# Nanobody design review: a helix face and strand edge on a nucleotidyltransferase domain

The binder covers two neighboring features of the target: a helical face where greasy side chains sit among charged ones, and the exposed edge of a β-strand. The target is a nucleotidyltransferase domain-containing protein from a Chloroflexota bacterium; the binder is a nanobody. Every structure and every outcome here is computed, not measured, so whether any of these designs really binds is unknown.

Target sequence: MPMMFRFAEQRRKLLEEEFLRIAGEMRTLGAIRFWAAGDLAADRVGPDSDLDLVVVHETDAPFRHRSDFFTSHLRPTVGVRFTVYTPRELEEFEETDLFLRHSLRLSTPVEV

Starting nanobody: QVQLQESGGGLVQAGGSLRLSCAASGNTSNVLLMGWYRQAPGKEREFVAGIFRGGTTHYADSVKGRFTISRDNAKNTVYLQMNSLKPEDTAVYYCAVLGLEVDARYGPESYWGQGTQVTVSS

Here is the predicted structure of the unmutated complex.
């Protein structure tokens, strides 16, 4: 079996376990909703995949600084990108999570 | 909108076996994990076992080696084979789903079954 397939399977397990751990902490951190995007959501985890999370959180922080709160409190054990929107910002995007997931399918967040 | 239907609970003597089933219906495309939790009288609900969409399994330490989780993807059904049952395993067992989308205000699990009673007599 090629070495890359073994590493990709190991990577998927790490990302799934980290998603489960993070999901258990999100309420305590004040997150309202969140979802996986990118490679995990598309079931395309490779050996270099990171966890991409979209989070809905009330905050006055500028968009580019919002992820630091989650990174510092969660201390992820894999690469994790937090893309954080306020509820009002999410309402201003299209009505469906499908649009947001498609716009993040390439692991490129929609900036506000 | 995922609905979970549990079955297979009952009364069994210590050392016996039971097999729980959980069938998921509705919009299951975003389900990442299906699993089992249990709650004994006077105790908090605790994780028992789970199986991820990709097939990876997890077990609580208290059930490792005795319980086996498996899945039939064609039926969207998860099974918990419980062997070497002990009186301490007596609880209501709940099927639960963790989706890729989580309403964190209500906890990480997106949907819960109604629960099925497992009673292990000594």
């Amino acid at each position: 079996m090629p070495m890359m397939f073994r590493f990709a399977e190991q990577r998927r397990k790490l990302l799934e376990e980290e998603f489960l751990r993070i999901a258990g902490e999100m309420r305590t951190l004040g997150a309202i909703r969140f979802w996986a995007a990118g490679d995990l959501a598309a079931d395309r985890v490779g050996p270099d995949s990171d966890l991409d999370l979209v989070v809905v959180h009330e905050t006055d922080a500028p968009f580019r600084h919002r992820s630091d709160f989650f990174t510092s409190h969660l201390r992820p054990t894999v690469g994790v990108r937090f893309t954080v929107y306020t509820p009002r910002e999410l309402e201003e995007f299209e009505e469906t999570d499908l649009f947001l997931r498609h716009s993040l399918r390439l692991s490129t967040p929609v900036e506000v | 909108q995922v609905q979970l239907q549990e079955s297979g609970g009952g009364l069994v003597q210590a050392g016996g076996s039971l097999r729980l089933s959980c069938a998921a219906s509705g919009n299951t495309s975003n389900v990442l994990l299906m699993g089992w939790y249990r709650q004994a009288p006077g105790k908090e609900r605790e994780f028992v076992a789970g199986i991820f969409r990709g097939g990876t399994t997890h077990y609580a330490d208290s059930v490792k080696g005795r319980f086996t989780i498996s899945r039939d993807n064609a039926k969207n059904t998860v099974y918990l084979q419980m062997n070497s049952l002990k009186p301490e395993d007596t609880a209501v067992y709940y099927c639960a789903v963790l989706g890729l989308e989580v309403d964190a205000r209500y906890g990480p699990e997106s949907y819960w079954g109604q629960g099925t009673q497992v009673t292990v007599s000594s």

Numbering runs sequentially along each chain, so nanobody positions do not follow an antibody scheme. In the starting model, binder CDR3 runs along the target strand, with backbone hydrogen bonds from Leu100, Val102 and Ala104 to the target's Ala36, Phe34 and Ile32. Binder Leu98, Leu32, Leu33 and Phe52 cover the target's helix around Phe19 and Leu20. Binder Arg53 and His58 add polar contacts at the rim. This design is the first reference; each variant changes the current reference, which is replaced only when a variant improves on it.

## F52Y

Binder Phe52, in CDR2, rests on the target's Glu16 and Leu20. The mutation keeps the ring and adds a hydroxyl. The variant is a far poorer predicted binder, and the reference stays. Tyr52 has no reliably modelled contacts; the added polarity probably suits the greasy side of Leu20 badly.

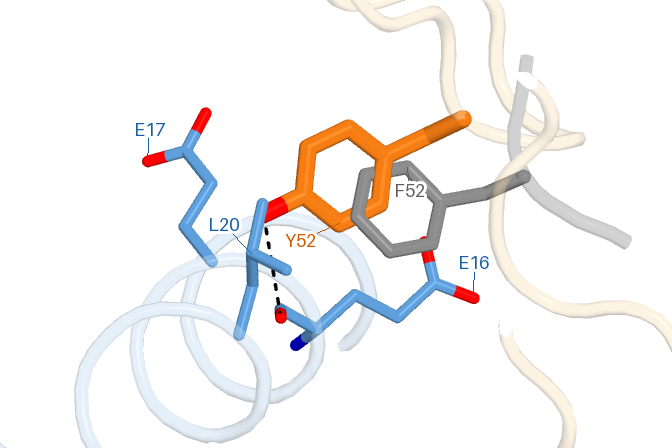
Close-up of F52Y, with the old side chain gray, the new one orange and the target's Glu16, Glu17 and Leu20 blue. The close-ups each come from a single predicted structure, whose polar contacts are dashed; the text goes by what most predictions agree on, which may be fewer bonds.

## G55E

Gly55, also in CDR2, only brushes the target's Arg12. The mutation introduces a long, negatively charged side chain. Predicted affinity is essentially unchanged, and the reference is kept. Glu55 finds no lasting contact with the target, although binder His58 now touches the target's Lys13. A side chain that probably stays in solvent would have little effect.

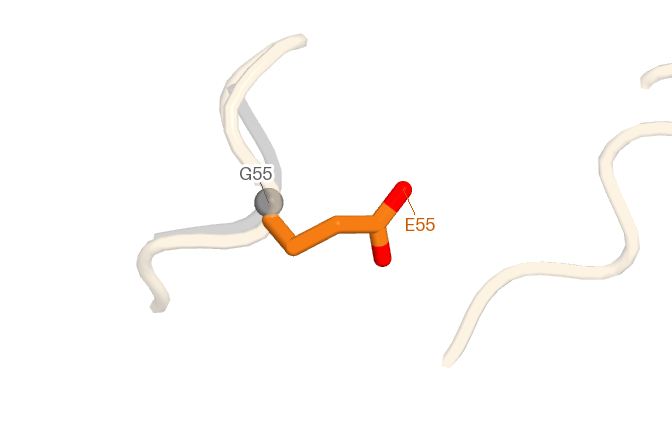
Close-up of G55E, where no target residue lies close enough to be drawn.

## G54E/G107D

Two glycines become acidic here. CDR2 Gly54 lies close to the target's Arg12 and Glu16, while CDR3 Gly107 grazes the target's Arg27. The pair is less likely to bind, by the model, so the reference does not change. Neither new side chain is placed with confidence. Glu54 may be repelled by Glu16, but the variant cannot separate the two mutations.

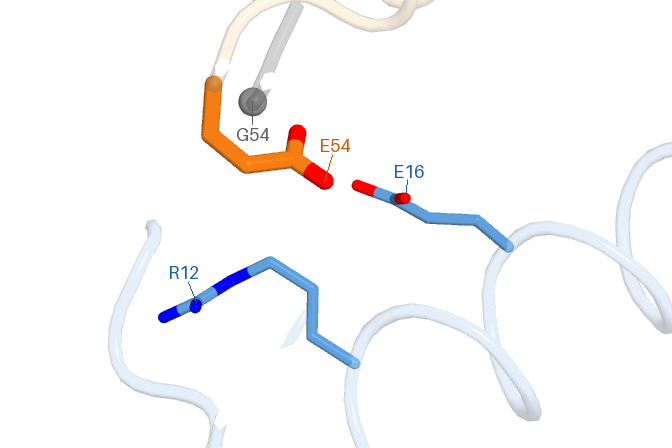
Close-up of G54E beside the target's Arg12 and Glu16.

## L98P/E101Q

Both mutations fall in CDR3. Leu98 packs against the target's Phe19 and Leu20; Glu101 lies against the target's Trp35 and forms a salt bridge with the target's Arg101. Together they are predicted to destabilize the complex, and the reference holds. The new contacts are not reliably resolved. Gln101 lacks the charge needed for the salt bridge, which may contribute, but the share of each mutation is unknown.

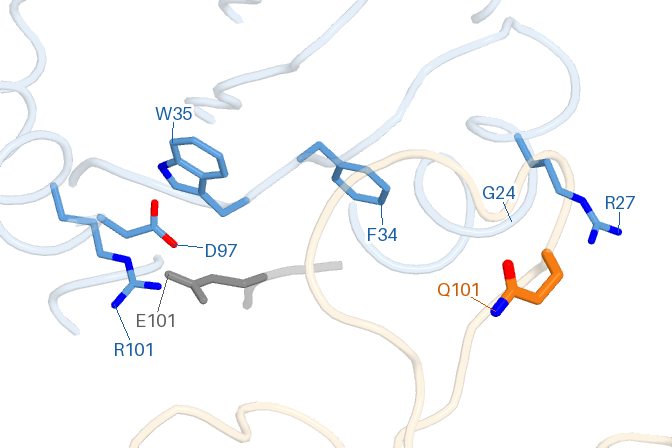
Close-up of E101Q, laid onto the earlier design's pose, with the target's Trp35 and Arg101 among the residues drawn.

## L98T/L100N

Leu98 again starts on the target's Phe19 and Leu20. Leu100 packs on the target's Ala36 and pairs with it backbone to backbone. Both leucines become smaller or more polar. The modelled interaction gets much weaker, leaving the reference in place, and neither replacement has a dependable set of contacts. Polar side chains probably suit this nonpolar surface poorly, though the two effects cannot be told apart.

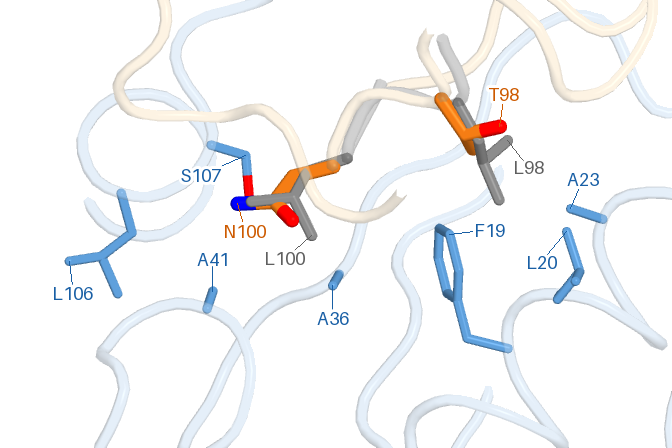
Close-up of L98T and L100N near the target's Phe19, Leu20, Ala23 and Ala36.

## V102W

Val102, at the center of CDR3, packs on the target's Phe34 and shares a backbone-to-backbone hydrogen bond with it. The mutation substitutes a much larger aromatic side chain. By the model, this variant is far less likely to bind, and the reference remains. No trustworthy placement emerges for Trp102; its bulk may simply not fit against the strand.

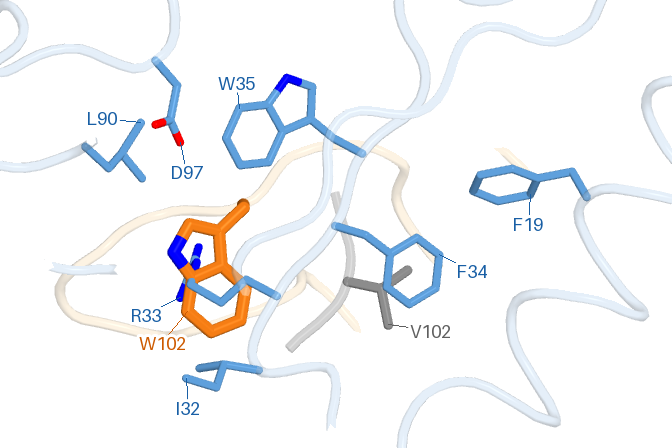
Close-up of V102W, laid onto the earlier design's pose, with the target's Phe19, Phe34 and Trp35 among the residues drawn.

## L33F/A104L

CDR1 Leu33 packs on the target's Leu20. CDR3 Ala104 touches the target's Met26, Ala31 and Phe34, and its backbone pairs with Ile32. Both side chains grow. The predicted affinity barely moves, so the double mutation is not carried forward. Phe33 still covers Leu20, Leu104 also reaches the target's Arg27 and packs on Ile32, and binder Leu98 gains Ala23. The added contacts do not explain the lack of a gain.

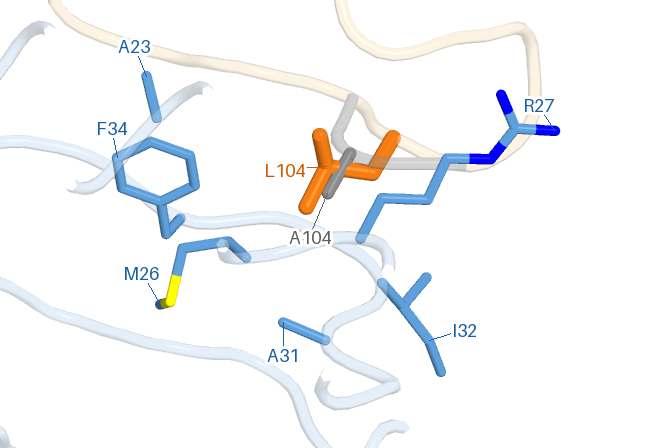
Close-up of A104L among the target's Met26, Arg27, Ala31, Ile32 and Phe34.

## R53I

Through its side chain, CDR2 Arg53 hydrogen-bonds to the backbone of the target's Leu40; it also packs on the target's Asp43. The mutation leaves a shorter, uncharged side chain. It makes a poorer predicted binder, and the reference stands. Ile53 has no well-defined contacts. Its side chain cannot hydrogen-bond or offer positive charge near Asp43, a likely reason for the loss.

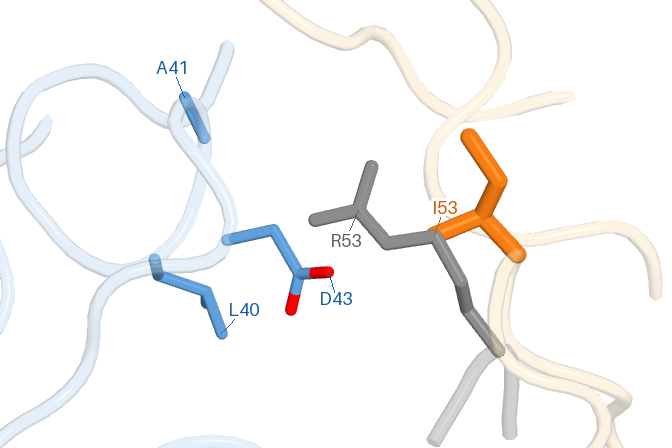
Close-up of R53I near the target's Leu40, Ala41 and Asp43.

## G54N/G99S

Gly54 returns, still skirting the target's Arg12 and Glu16, alongside CDR3 Gly99, which lies near the target's Phe19. Both gain small polar side chains. The complex is predicted to be strongly destabilized, and the reference is retained. Neither new residue is confidently positioned. Ser99 may put polarity beside a greasy ring, but the pair does not show which mutation matters.

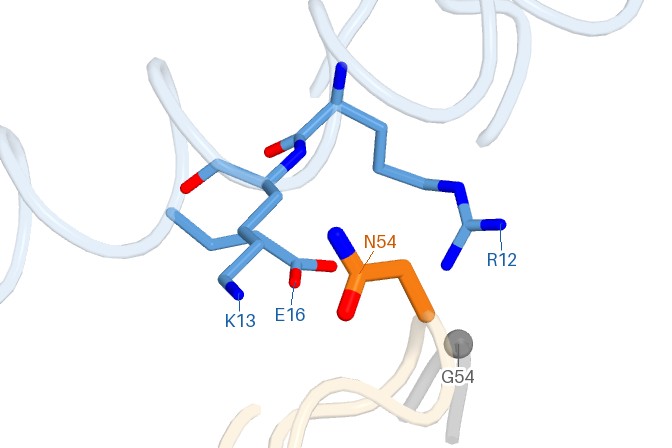
Close-up of G54N, laid onto the earlier design's pose, beside the target's Arg12, Lys13 and Glu16.

## R53W

Here Arg53, with its hydrogen bond to Leu40's backbone and its packing on Asp43 of the target, gives way to a large aromatic. Predicted affinity decreases, and the reference is unchanged. The model does not settle Trp53's contacts. As with isoleucine, the positive charge near Asp43 is gone, which plausibly costs more than the added bulk returns.

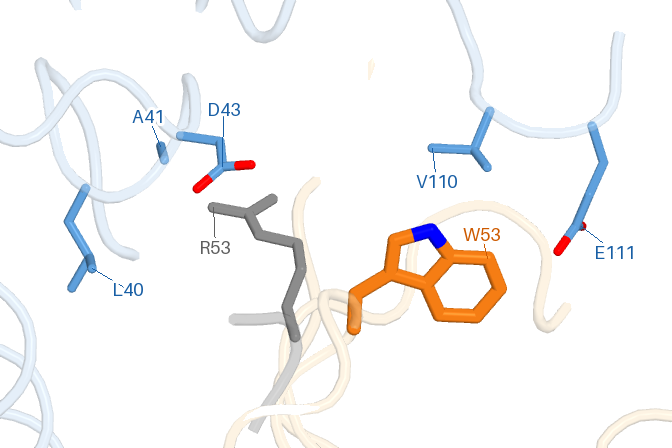
Close-up of R53W with the target's Leu40 and Asp43 among the residues drawn.

## A104L

This variant takes the CDR3 mutation alone, starting from Ala104's contacts with the target's Met26, Ala31 and Phe34 and its backbone pairing with Ile32. It is a better predicted binder and becomes the new reference. Leu104 keeps those contacts, packs on Arg27 and Ile32 too, and gains a hydrogen bond from its backbone to Arg27. Binder Val102 now reaches the target's Phe19, while Pro108 leaves Gly24 and Arg53 sits near the like-charged Arg12. The larger nonpolar side chain probably fills the site better.

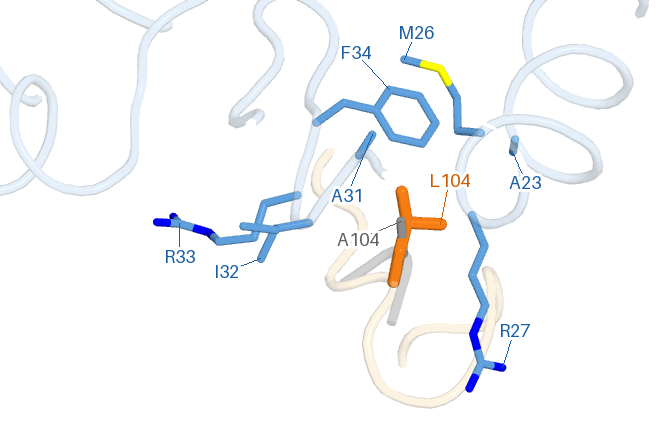
Close-up of A104L with the target's Met26, Arg27, Ala31, Ile32 and Phe34.

## L98V/L104D

In the new reference, Leu98 packs on the target's Phe19, Leu20 and Ala23, and Leu104 occupies the site just described. One mutation trims a greasy side chain; the other replaces one with an acid. The modelled interaction becomes far weaker, so the reference keeps its place. Neither residue's new contacts are clear. A charge among Met26, Ala31 and Phe34 is a likely burden, though L98V may also contribute.

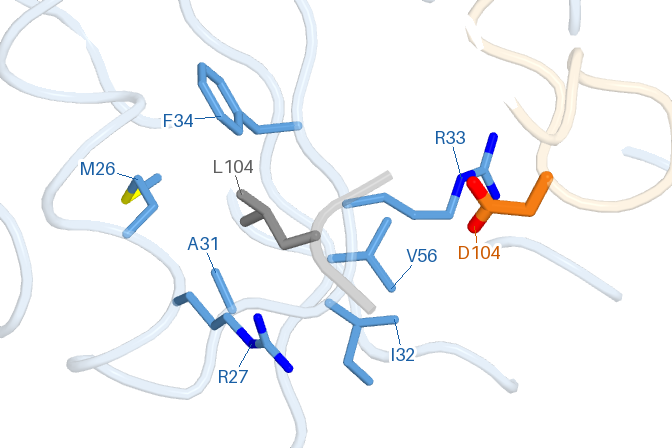
Close-up of L104D, laid onto the earlier design's pose, with the target's Met26, Ala31 and Phe34 among the residues drawn.

## H58K

CDR2 His58 packs on the target's Glu17. The mutation gives it a longer, positively charged side chain. The variant is more likely to bind, by the model, and is carried forward as the reference. Lys58 now packs on the target's Leu20, and binder Arg53 forms a salt bridge with Asp43. Lysine's long carbon chain probably helps it cover Leu20; no salt bridge to Glu17 is seen.

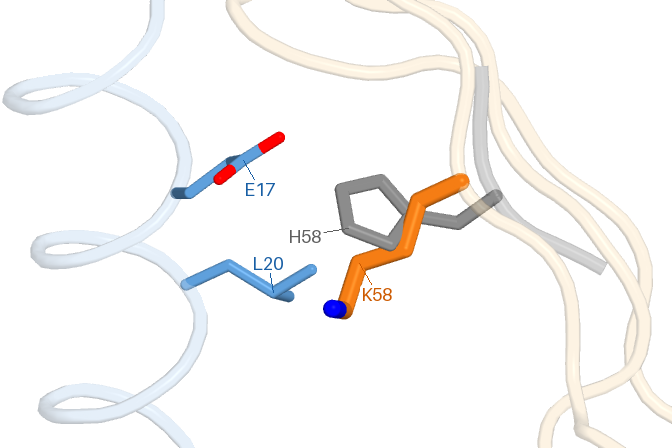
Close-up of H58K beside the target's Glu17 and Leu20.

## L33Y/M34V

Two CDR1 neighbors change together. Leu33 packs on the target's Leu20, whereas Met34 has no steady contact with the target. The pair is predicted to stabilize the complex and becomes the reference. Tyr33 still packs on Leu20, Val34 remains out of contact, and Arg53 no longer packs on Asp43. These contacts do not explain the gain, nor can it be assigned to either mutation.

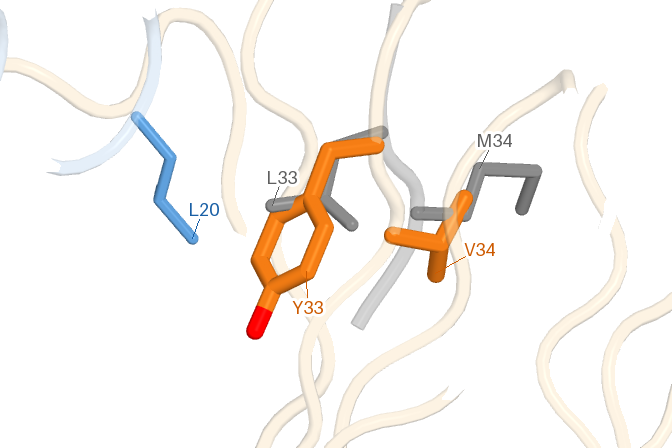
Close-up of L33Y and M34V near the target's Leu20.

## L104I

Leu104 packs on the target's Met26, Arg27, Ala31, Ile32 and Phe34, with backbone hydrogen bonds to Arg27 and Ile32. Isoleucine has the same size and greasiness but a different shape. Predicted affinity falls sharply, and the reference is kept. Ile104 loses Ala31 and the Arg27 hydrogen bond, even as binder Arg53 packs on Asp43 and binder Asp103 on Arg33. The altered branching probably fits less well.

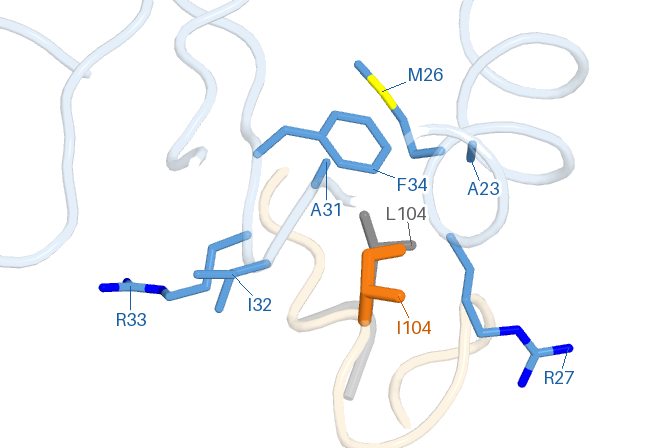
Close-up of L104I with the target's Met26, Arg27, Ala31, Ile32 and Phe34 among the residues drawn.

## G54Q

Gly54 still only skims the target's Arg12 and Glu16. The mutation adds a long, neutral, polar side chain. The model sees no meaningful change in binding, and the reference stays. Gln54 does pack on Arg12 and Lys13 and hydrogen-bonds to Glu16, while binder Arg53 forms a salt bridge with Glu16. Why these additions bring no benefit is not evident from the contacts.

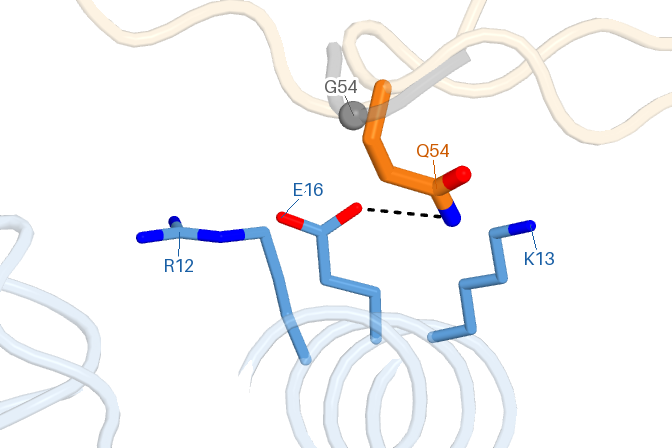
Close-up of G54Q beside the target's Arg12, Lys13 and Glu16.

## D103F

CDR3 Asp103 lies at the edge of contact with the target's Ile32 and Arg33. An aromatic ring replaces its negative charge. This is a much poorer predicted binder, so the reference survives. Phe103 has no firm set of contacts. Losing a negative charge close to Arg33 may be part of the cost.

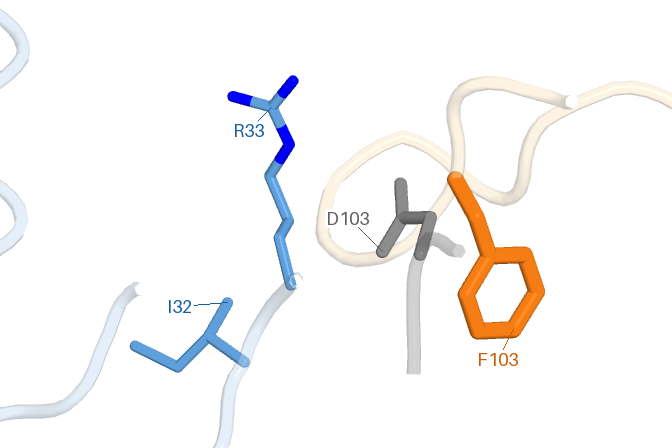
Close-up of D103F, laid onto the earlier design's pose, near the target's Ile32 and Arg33.

## L100W

Leu100 packs on the target's Ala36 and Leu40 and pairs with Ala36 through the backbone. The mutation enlarges the side chain. The complex is predicted to be greatly destabilized, and the reference does not move. Yet Trp100 retains all of those contacts, and Arg53 even moves away from the like-charged Arg12. The contacts leave the loss unexplained; excess bulk is one possibility.

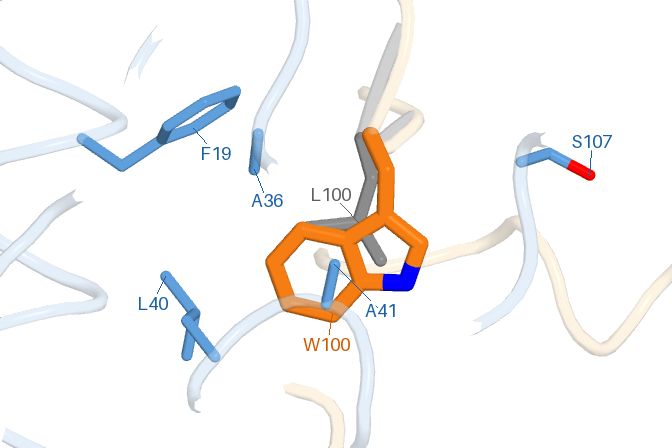
Close-up of L100W with the target's Ala36 and Leu40 among the residues drawn.

## F52R

Phe52 packs on the target's Glu16, Glu17 and Leu20. Arginine exchanges the ring for a long, positive side chain. The modelled interaction weakens severely, and the reference remains. Arg52 gains a salt bridge with Glu17 and keeps Leu20 but loses Glu16; binder Asp103 packs on Arg33, and binder Arg105 loses its backbone hydrogen bond to Arg27. The new charge pair apparently does not make up for the lost aromatic surface.

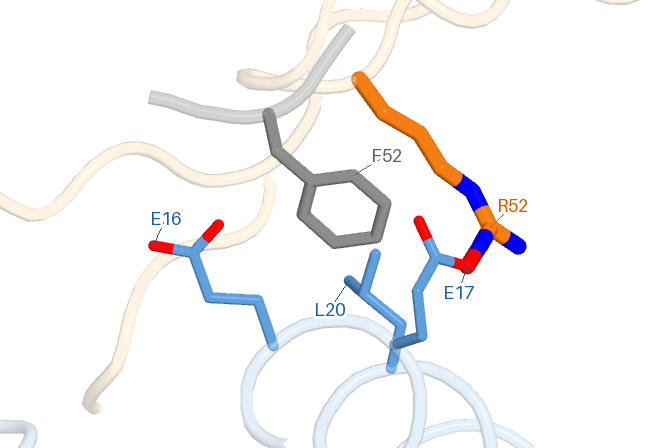
Close-up of F52R beside the target's Glu16, Glu17 and Leu20.

## The overall best design

The best design is the reference carrying A104L, H58K and L33Y/M34V, a far better predicted binder than the starting nanobody.

Best design: QVQLQESGGGLVQAGGSLRLSCAASGNTSNVLYVGWYRQAPGKEREFVAGIFRGGTTKYADSVKGRFTISRDNAKNTVYLQMNSLKPEDTAVYYCAVLGLEVDLRYGPESYWGQGTQVTVSS

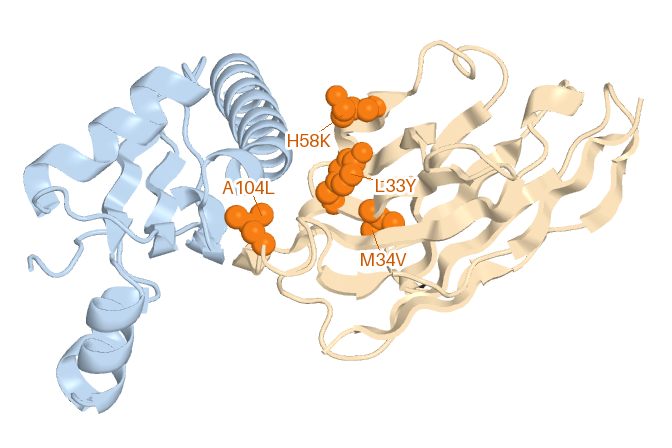
The whole complex, with the target pale blue, the binder pale orange and the side chains that differ from the start shown as orange spheres.

## What this target wants from a binder

The predictions favor a greasy CDR3 lying along the target strand. Position 104 carries much of the interface: leucine improves on alanine, while isoleucine, despite being equally greasy, fares far worse. Aspartate also fails there, though alongside L98V. Leucine at 100 and valine at 102 are best kept, since tryptophan is strongly disfavored at either. Leucine at 98 looks valuable against Phe19 and Leu20, but each of its replacements was tried with another mutation.

On the helix, position 52 calls for phenylalanine: neither a hydroxylated ring nor a positive charge replaces it. Lysine at 58 is favored over histidine. Tyrosine at 33 with valine at 34 is favored as a pair only.

Around the rim, arginine at 53 outperforms isoleucine and tryptophan, and aspartate at 103 should not give way to phenylalanine. Positions 54 and 55 offer little: glutamine and glutamate, respectively, leave the prediction unchanged, and the other changes at 54 accompany losses in double mutants. Above all, the predictions advise against polar or oversized side chains where CDR3 meets the strand, and against counting a new contact as a gain in itself.